A tryptophan on a strand marked one edge of the site on this target, a pimeloyl-ACP methyl ester carboxylesterase from Streptosporangiaceae. Beyond it lay a loop of small residues and a helical surface mixing charged and nonpolar side chains. Variants of a 92-residue minibinder were compared, round by round, with the best design so far, called the reference. The structures and outcomes all came from computation, and none was measured in an assay.

Target sequence: MSDHEFAGLPGPVQRRWVTVSTGDHVSGVAWGSGPPEVVLLHAAGGSARDWDGPLAGLGRPALALDLPGHGRSSRHSSAYAPRKLVLPIAEAIRSFAPKAKAVAGTGLGALAAAALAARHPHLVPALILIGTLPGHPAPSDDAEYLWQGLARLAAGGAPVTVVRGSLSDAAVAELSERVPSARLVASEGHSPAPDGPPPTAAGLTPARLADLLLTGPTTRSSS

Starting binder and first reference: FSALQRLILRIFEEYAKRAGNDEALEFLREEPEVALEEVEDTLFGRVFREVVRENPDASFEELLEIFLARFAEAKERRARSPEFAGGPRARQ

This is the structural model for those sequences.
Amino acid sequence: MSDHEFAGLPGPVQRRWVTVSTGDHVSGVAWGSGPPEVVLLHAAGGSARDWDGPLAGLGRPALALDLPGHGRSSRHSSAYAPRKLVLPIAEAIRSFAPKAKAVAGTGLGALAAAALAARHPHLVPALILIGTLPGHPAPSDDAEYLWQGLARLAAGGAPVTVVRGSLSDAAVAELSERVPSARLVASEGHSPAPDGPPPTAAGLTPARLADLLLTGPTTRSSS
Amino acid sequence: FSALQRLILRIFEEYAKRAGNDEALEFLREEPEVALEEVEDTLFGRVFREVVRENPDASFEELLEIFLARFAEAKERRARSPEFAGGPRARQ
């Protein structure tokens, strides 16, 4: 039997992995040719493959990681606090996507991306949070740390884009108060497909993802 | 930190230095409590505890040598798992 993990997917798609400093390994799926331009982080219980839909039509090189404890990455604990994910994610980015222009995440992946930005803002030239903010929709012990990190990242000039998804009015109000420069974009589908599948956790199409990437790092200084 | 906690962090620091892993070294310096929790919960922590248990009278230098050999073997065993067949090798 031949290996068919990525059978039927458009363009080059290949599994990558690295052993990180703790001896664990981080795996991911590299899409397209050339250095990845975006790093994608899935929600709890998911994997890098959750991004197959958005990435299949993107036409730009991308890296979808399996977070520690998920997919083909090492399993060693059920505790997935966002701050504990930062070192292995940062090392995977240095190995596979050192020139990435953006980091995007949903659910746990959004919180991990925020924690990465808080600790290593130079690895996050632009941050895209999908349907998730610190403490929203679910409470998070790290919420204040993450909010302060987002505010600092945005103050340093990195674009912060939030795809609303199902975030409440209260979540949007907190975003506006804490990170007033953040760009909030609608995720509501305007498709009249009454029998369509429920939205994925990410809620993105290839076209939407491509559009989010066009708003990359600020090119003008106001200084 | 306990003596055992200081020992695992010292071994991790030496390992990170040899790998040229400045990010791990900065993490240890700035957030040592978080670093300890992560290191203890991984393959590194498991191998460390086995090596210490098996060598209660070893000097630091002896423990380090035993640990590095055992850790390298453990990492190689994980790298041979079916999930990673055909993938790129770990960075040097």

In round 1, Glu23Ile was predicted to bind far better and became the reference. In the binder's second helix, glutamate had formed a salt bridge with target Arg94 and rested against His120. Isoleucine touched both and also reached target Ala90 and Glu91, while binder Asp22 took over the salt bridge. This patch apparently suited a nonpolar side chain, which could cover alanine and the carbon stems of charged residues.

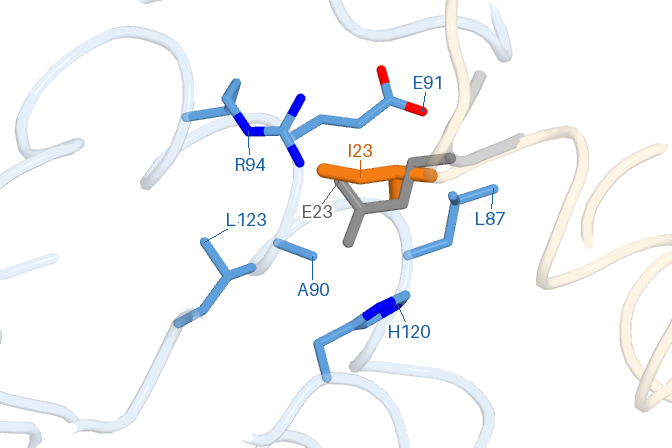
Glu23Ile near target Ala90, Glu91, Arg94 and His120, with the old side chain gray, the new one orange and target residues blue. Throughout, dashed lines are the polar contacts of just the one model drawn; the discussion ignores those that don't recur across predictions.

Round 2 combined Ile23Tyr, Glu38Phe and Arg89Phe, and predicted binding was essentially unchanged. Tyrosine kept isoleucine's partners and added target Leu123. Phe38, in the third helix, extended from target Lys84 to Thr22, His76 and Pro88, and Phe89, in the binder's tail, settled against target Trp17. The broader aromatic contact brought no net benefit, so the reference stayed.

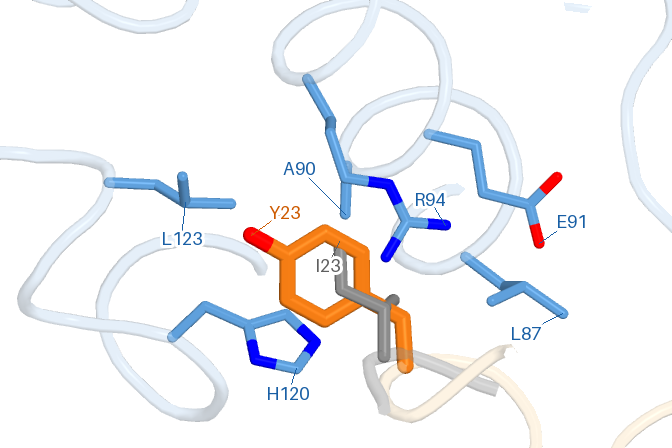
Ile23Tyr beside target Ala90, Arg94, His120 and Leu123.

With Asp22Leu and Ala79Leu in round 3, predicted affinity was lower. Leu22 could not replace aspartate's salt bridge and only grazed target Arg94. Position 79, in the binder's fifth helix, lay against target Trp17 with either side chain. The lost charge pair was the likelier cause, although neither replacement was tried alone.

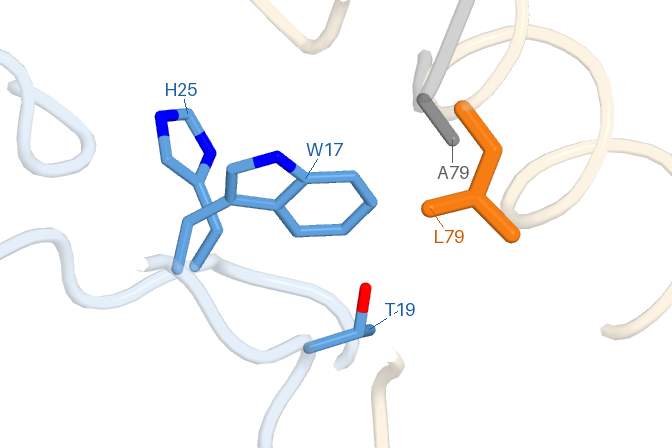
Ala79Leu with target Trp17, Thr19 and His25.

Round 4 introduced Phe12Thr, Asp22Trp and Phe27Tyr, which together were predicted to be severely damaging. The original residues had met target Ser21, Arg94 and Leu87, respectively. The variant could not be placed reliably on the target, so its contacts were unknown. Losing a large nonpolar group, removing a charge or putting a hydroxyl near leucine could each have contributed.

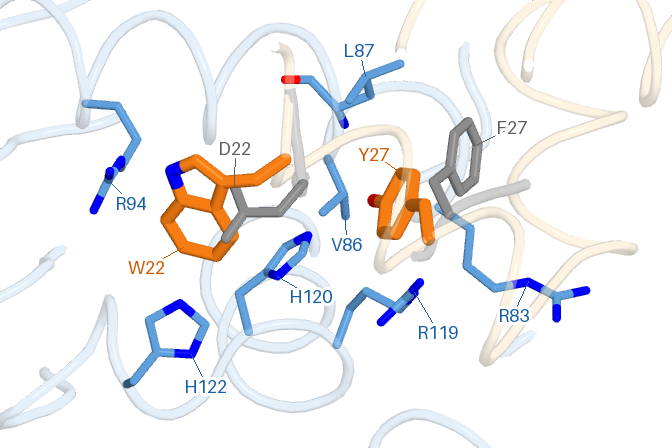
Phe27Tyr and Asp22Trp with target Leu87, Arg94, Arg119 and His120.

Ile23Glu and Val34Gly, in round 5, were predicted to destabilize the complex greatly. Isoleucine had covered the patch around target Ala90, and valine had leaned on target Lys84. No dependable arrangement emerged for this variant. Reversing the first replacement probably hurt, and glycine, being flexible, may also have loosened the binder's third helix.

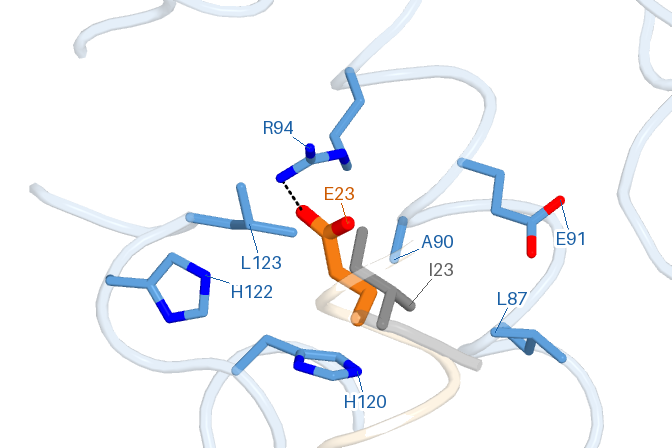
Ile23Glu among target Ala90, Glu91, Arg94 and His120.

Round 6 paired Glu38Asn with Arg46Glu. Predicted binding improved, and both were carried forward. Glu38 had rested on target Lys84, whereas asparagine only brushed it and nearby residues. Position 46, in the binder's fourth helix, had no lasting target contact before or after. Elsewhere, binder Phe84 and Arg89 gained packing against target Trp17, and the backbone of binder Asp41 bonded to target His76, though binder Arg78 lost its salt bridge to target Asp24. The benefit may have been indirect, and could not be assigned to either replacement.

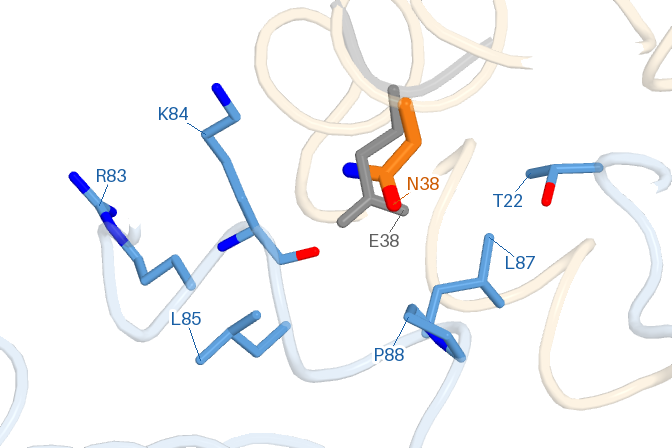
Glu38Asn near target Thr22, Lys84, Leu87 and Pro88.

For Asn21Leu, Ile23Glu and Ala90Arg in round 7, predicted affinity was much lower. Leu21 exchanged hydrogen bonds to target Glu91 and Arg94 for contact with Ser21. Glu23 paired with target Arg94, but binder Asp22 stopped doing so. In the tail, Arg90 lost alanine's backbone bond to target Trp17 and its contact with Phe96. Glutamate at 23 was again suspect, though the tail could have shared the blame.

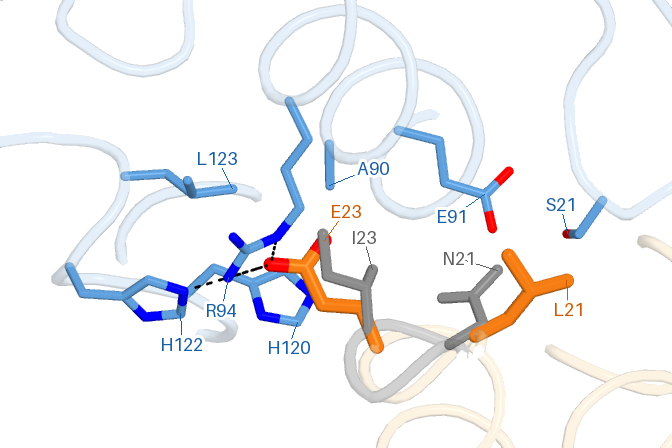
Ile23Glu and Asn21Leu with target Ser21, Glu91, Arg94 and His120.

Round 8 tested Pro88Ala alone, which was predicted to be tolerated without displacing the reference. Proline had skimmed the target from Gln14 to Trp17. Alanine, which has the backbone NH that proline lacks, formed backbone hydrogen bonds with target Arg15 and Trp17. The cost of ordering a more flexible tail may have offset them.

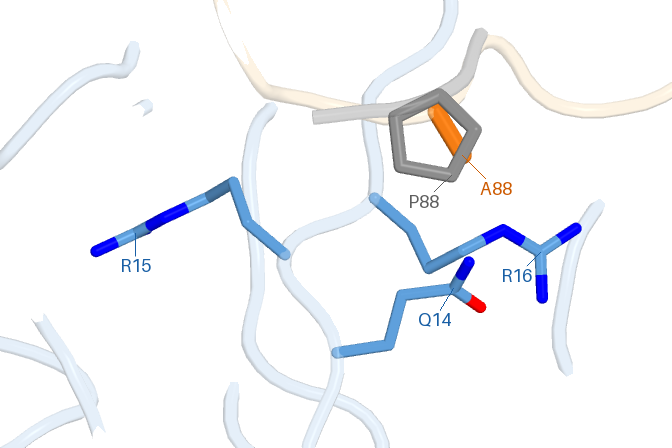
Pro88Ala alongside target Gln14, Arg15 and Arg16.

In round 9, Glu31Gln with Phe84Gly reduced predicted binding. Glu31, in a binder loop, had made salt bridges to target Arg83 and Arg119 and a hydrogen bond to Tyr145; neutral glutamine merely lay against Arg119. Glycine gave up the phenylalanine ring's contacts with target Trp17 and His25. Either the missing charge or the missing ring could have explained the decline.

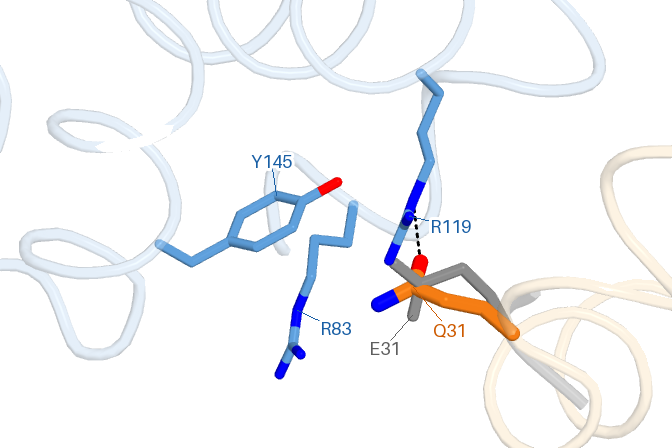
Glu31Gln facing target Arg83, Arg119 and Tyr145.

Arg89Ile, in round 10, left predicted affinity about the same and was not kept. Isoleucine preserved the contact with target Trp17 but dropped arginine's hydrogen bond to Thr19, while binder Arg78 regained its salt bridge to target Asp24. Position 89 did not appear to need a positive charge.

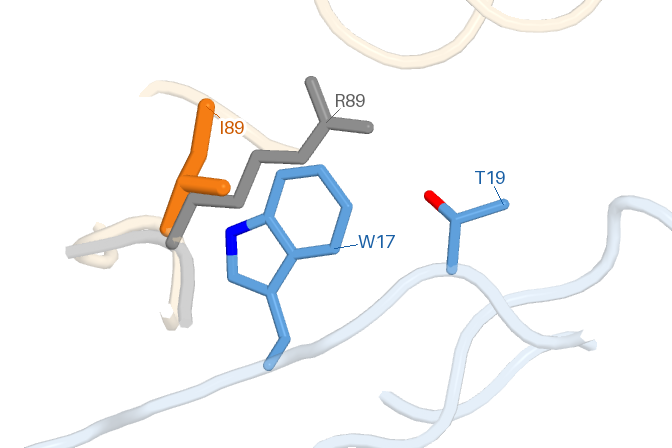
Arg89Ile next to target Trp17 and Thr19.

The round 11 variant, Ala24Leu, was predicted to bind worse. Alanine, in the second helix, had made only glancing contact with target Ser21, Leu87 and Glu91. Leucine pressed against Leu87, but the binder's tail lost hydrogen bonds to target Trp17 and Thr19 and contact with Phe96. The extra bulk may have shifted the binder, trading a local contact for distant ones.

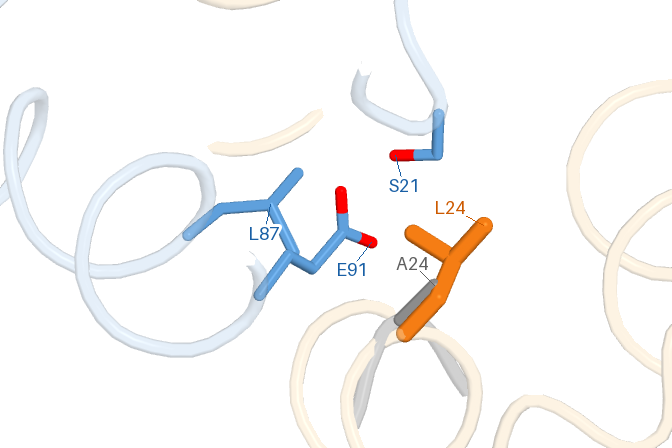
Ala24Leu near target Ser21, Leu87 and Glu91.

Round 12 brought together Phe27Met, Asn38Trp and Leu43Asn, and predicted binding was sharply reduced. Met27 still met target Leu87, and Asn43 retained leucine's contacts with target Gly23 and Asp24. Tryptophan spread over target Thr22, Pro68, Leu87 and Pro88, while binder Asp41 and Thr42 lost hydrogen bonds to target His76 and Thr22, respectively. Crowding at 38 was plausible, as was poorer nonpolar packing at the other two positions.

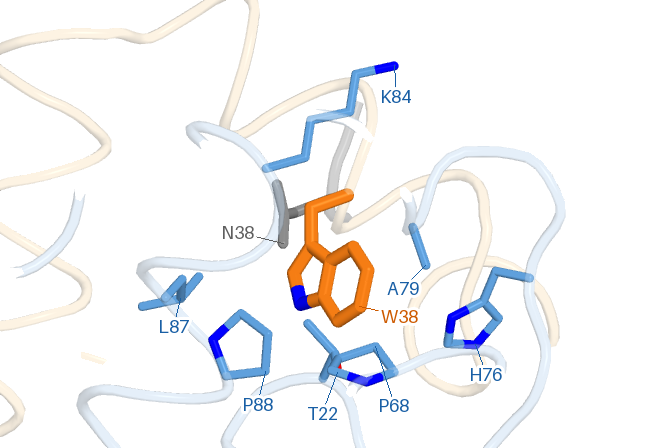
Asn38Trp among target Thr22, Pro68, Leu87 and Pro88.

Glu30Asp and Thr42His, in round 13, were predicted to destabilize the complex. The shorter aspartate scarcely reached target Arg119, losing glutamate's salt bridge. Histidine, in the loop before the fourth helix, replaced threonine's bond to the backbone of target Thr22 with hydrogen bonds to Asp24, His76 and Tyr80. These evidently did not compensate, perhaps because polar groups must give up water to bond with each other.

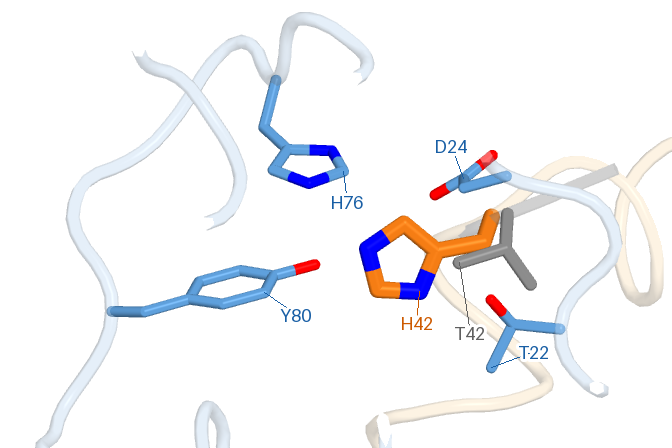
Thr42His with target Thr22, Asp24, His76 and Tyr80.

In round 14, the combination of Ile23Asn, Phe27Trp and Pro88Gln was predicted to bind far worse. Asparagine withdrew from target Ala90 and His120 and only grazed Arg94, which also lost its salt bridge to binder Asp22. Trp27 stayed on target Leu87, and Gln88 gained hydrogen bonds along target Arg15 to Trp17. Uncovering the patch beneath position 23 probably mattered, though the larger ring at 27 might have too.

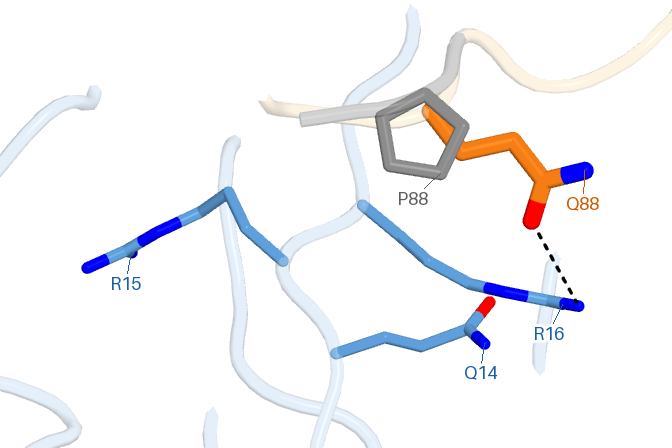
Pro88Gln beside target Gln14, Arg15 and Arg16.

Round 15 tried Ile23Glu, Glu31Asp and Thr42Ser, giving much lower predicted affinity. Glu23 lost contact with target Ala90 and again took Arg94 from binder Asp22. Asp31 kept the salt bridges to target Arg83 and Arg119 but not the bond to Tyr145. Serine touched target Thr22 without bonding to its backbone. The result fitted the earlier evidence against glutamate at 23, without isolating it.

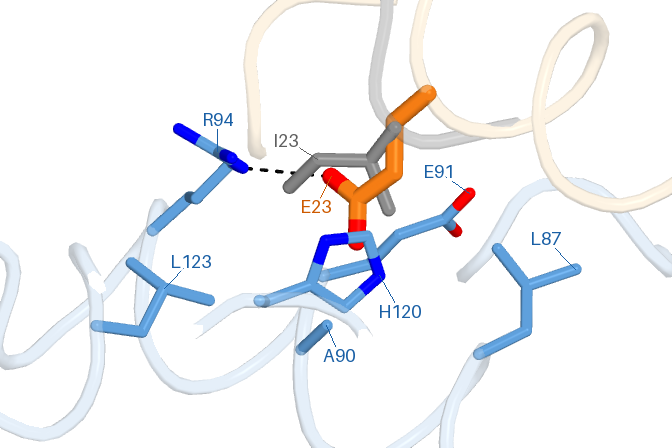
Ile23Glu near target Leu87, Ala90, Arg94 and His120.

Round 16 combined Asn21Phe, Ile23Phe and Thr42Ser, a set that was predicted to be advantageous and became the reference. Phe21 gave up hydrogen bonds to target Glu91 and Arg94 to lie against Val20 and Ser21. Phe23 covered target Ala90, Arg94 and His120, as isoleucine had, plus Glu91 and Leu123. Serine retained only threonine's packing against target Thr22. Wider nonpolar coverage was a reasonable explanation, but no single replacement could take the credit, especially as tyrosine had reached the same patch in round 2 without a net gain.

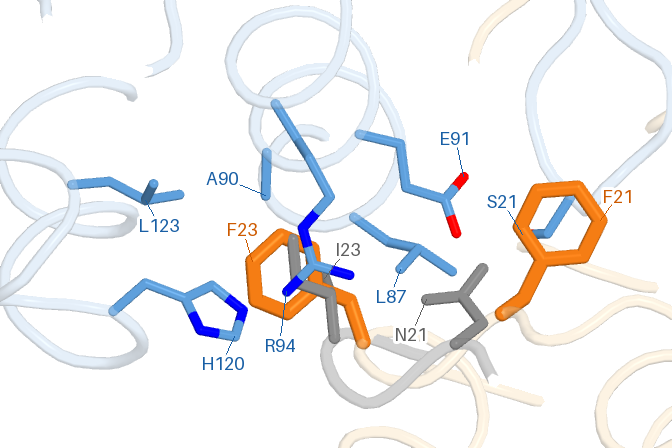
Ile23Phe and Asn21Phe with target Ser21, Ala90, Arg94, His120 and Leu123.

Ser42Arg, alone in round 17, was predicted to be damaging. Arginine reached past target Thr22 to form a salt bridge with Asp24 and a hydrogen bond with His76. Meanwhile, binder Asp41, Leu43 and Arg78 lost interactions with that histidine. Taken with round 13, this suggested that a large residue at 42 disturbed its neighbours' contacts more than its own repaid.

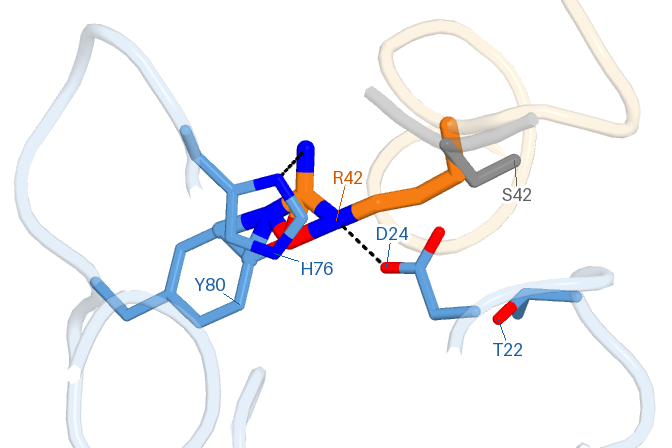
Ser42Arg facing target Thr22, Asp24 and His76.

With Glu37Asn, Asn38Ile and Glu46Gln in round 18, predicted binding was about unchanged, and the reference stood. Asn37 engaged target Lys84 more closely than glutamate had, Ile38 touched that lysine without asparagine's bond to its backbone, and Gln46 had no steady partner. Binder Asp41 lost its salt bridge to target Lys84 but gained a hydrogen bond to Tyr80. The gains and losses seemed to balance.

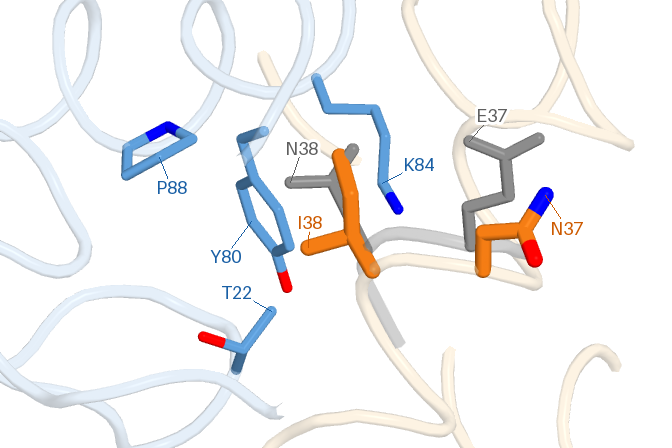
Asn38Ile and Glu37Asn near target Thr22, Tyr80, Lys84 and Pro88.

The best design overall was that of round 16, which differed from the start by Asn21Phe, Glu23Phe, Glu38Asn, Thr42Ser and Arg46Glu. It was predicted to bind far better than the starting binder, and its interface was modelled with confidence.

Final binder sequence: FSALQRLILRIFEEYAKRAGFDFALEFLREEPEVALENVEDSLFGEVFREVVRENPDASFEELLEIFLARFAEAKERRARSPEFAGGPRARQ

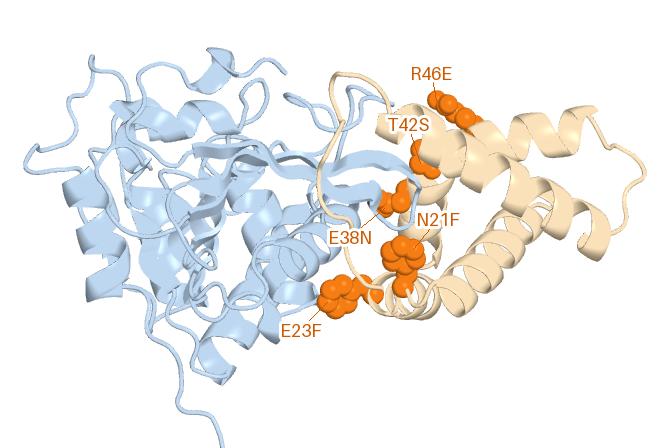
The whole final complex, with the target pale blue, the binder pale orange and side chains that differ from the start as orange spheres.

Above all, the predictions favored a sizeable nonpolar side chain at binder position 23, over target Ala90, Arg94 and His120. Isoleucine had the only isolated evidence of a gain, while phenylalanine served in the best design alongside Phe21. Nearby, they favored keeping Phe27 on target Leu87, an acid at binder position 22, and glutamates at 30 and 31 facing target Arg119, although these preferences came from combined replacements.

The target's loop from Thr22 to Asp24 was held by the backbone and nonpolar side chains of binder Leu43 and Phe44, supported by Phe71, Lys75 and Arg78. Binder Asp41 paired with target Lys84, and the ring of binder Phe84 lay against target Trp17. Small residues were favored at binder positions 24 and 42, whereas 38, 88 and 89 allowed some variety. The predictions argued against glutamate or asparagine at 23, added bulk at 24 or 42, and possibly tryptophan at 38. They also gave little reason to add a hydrogen bond or salt bridge where it displaced one that a neighbour already made.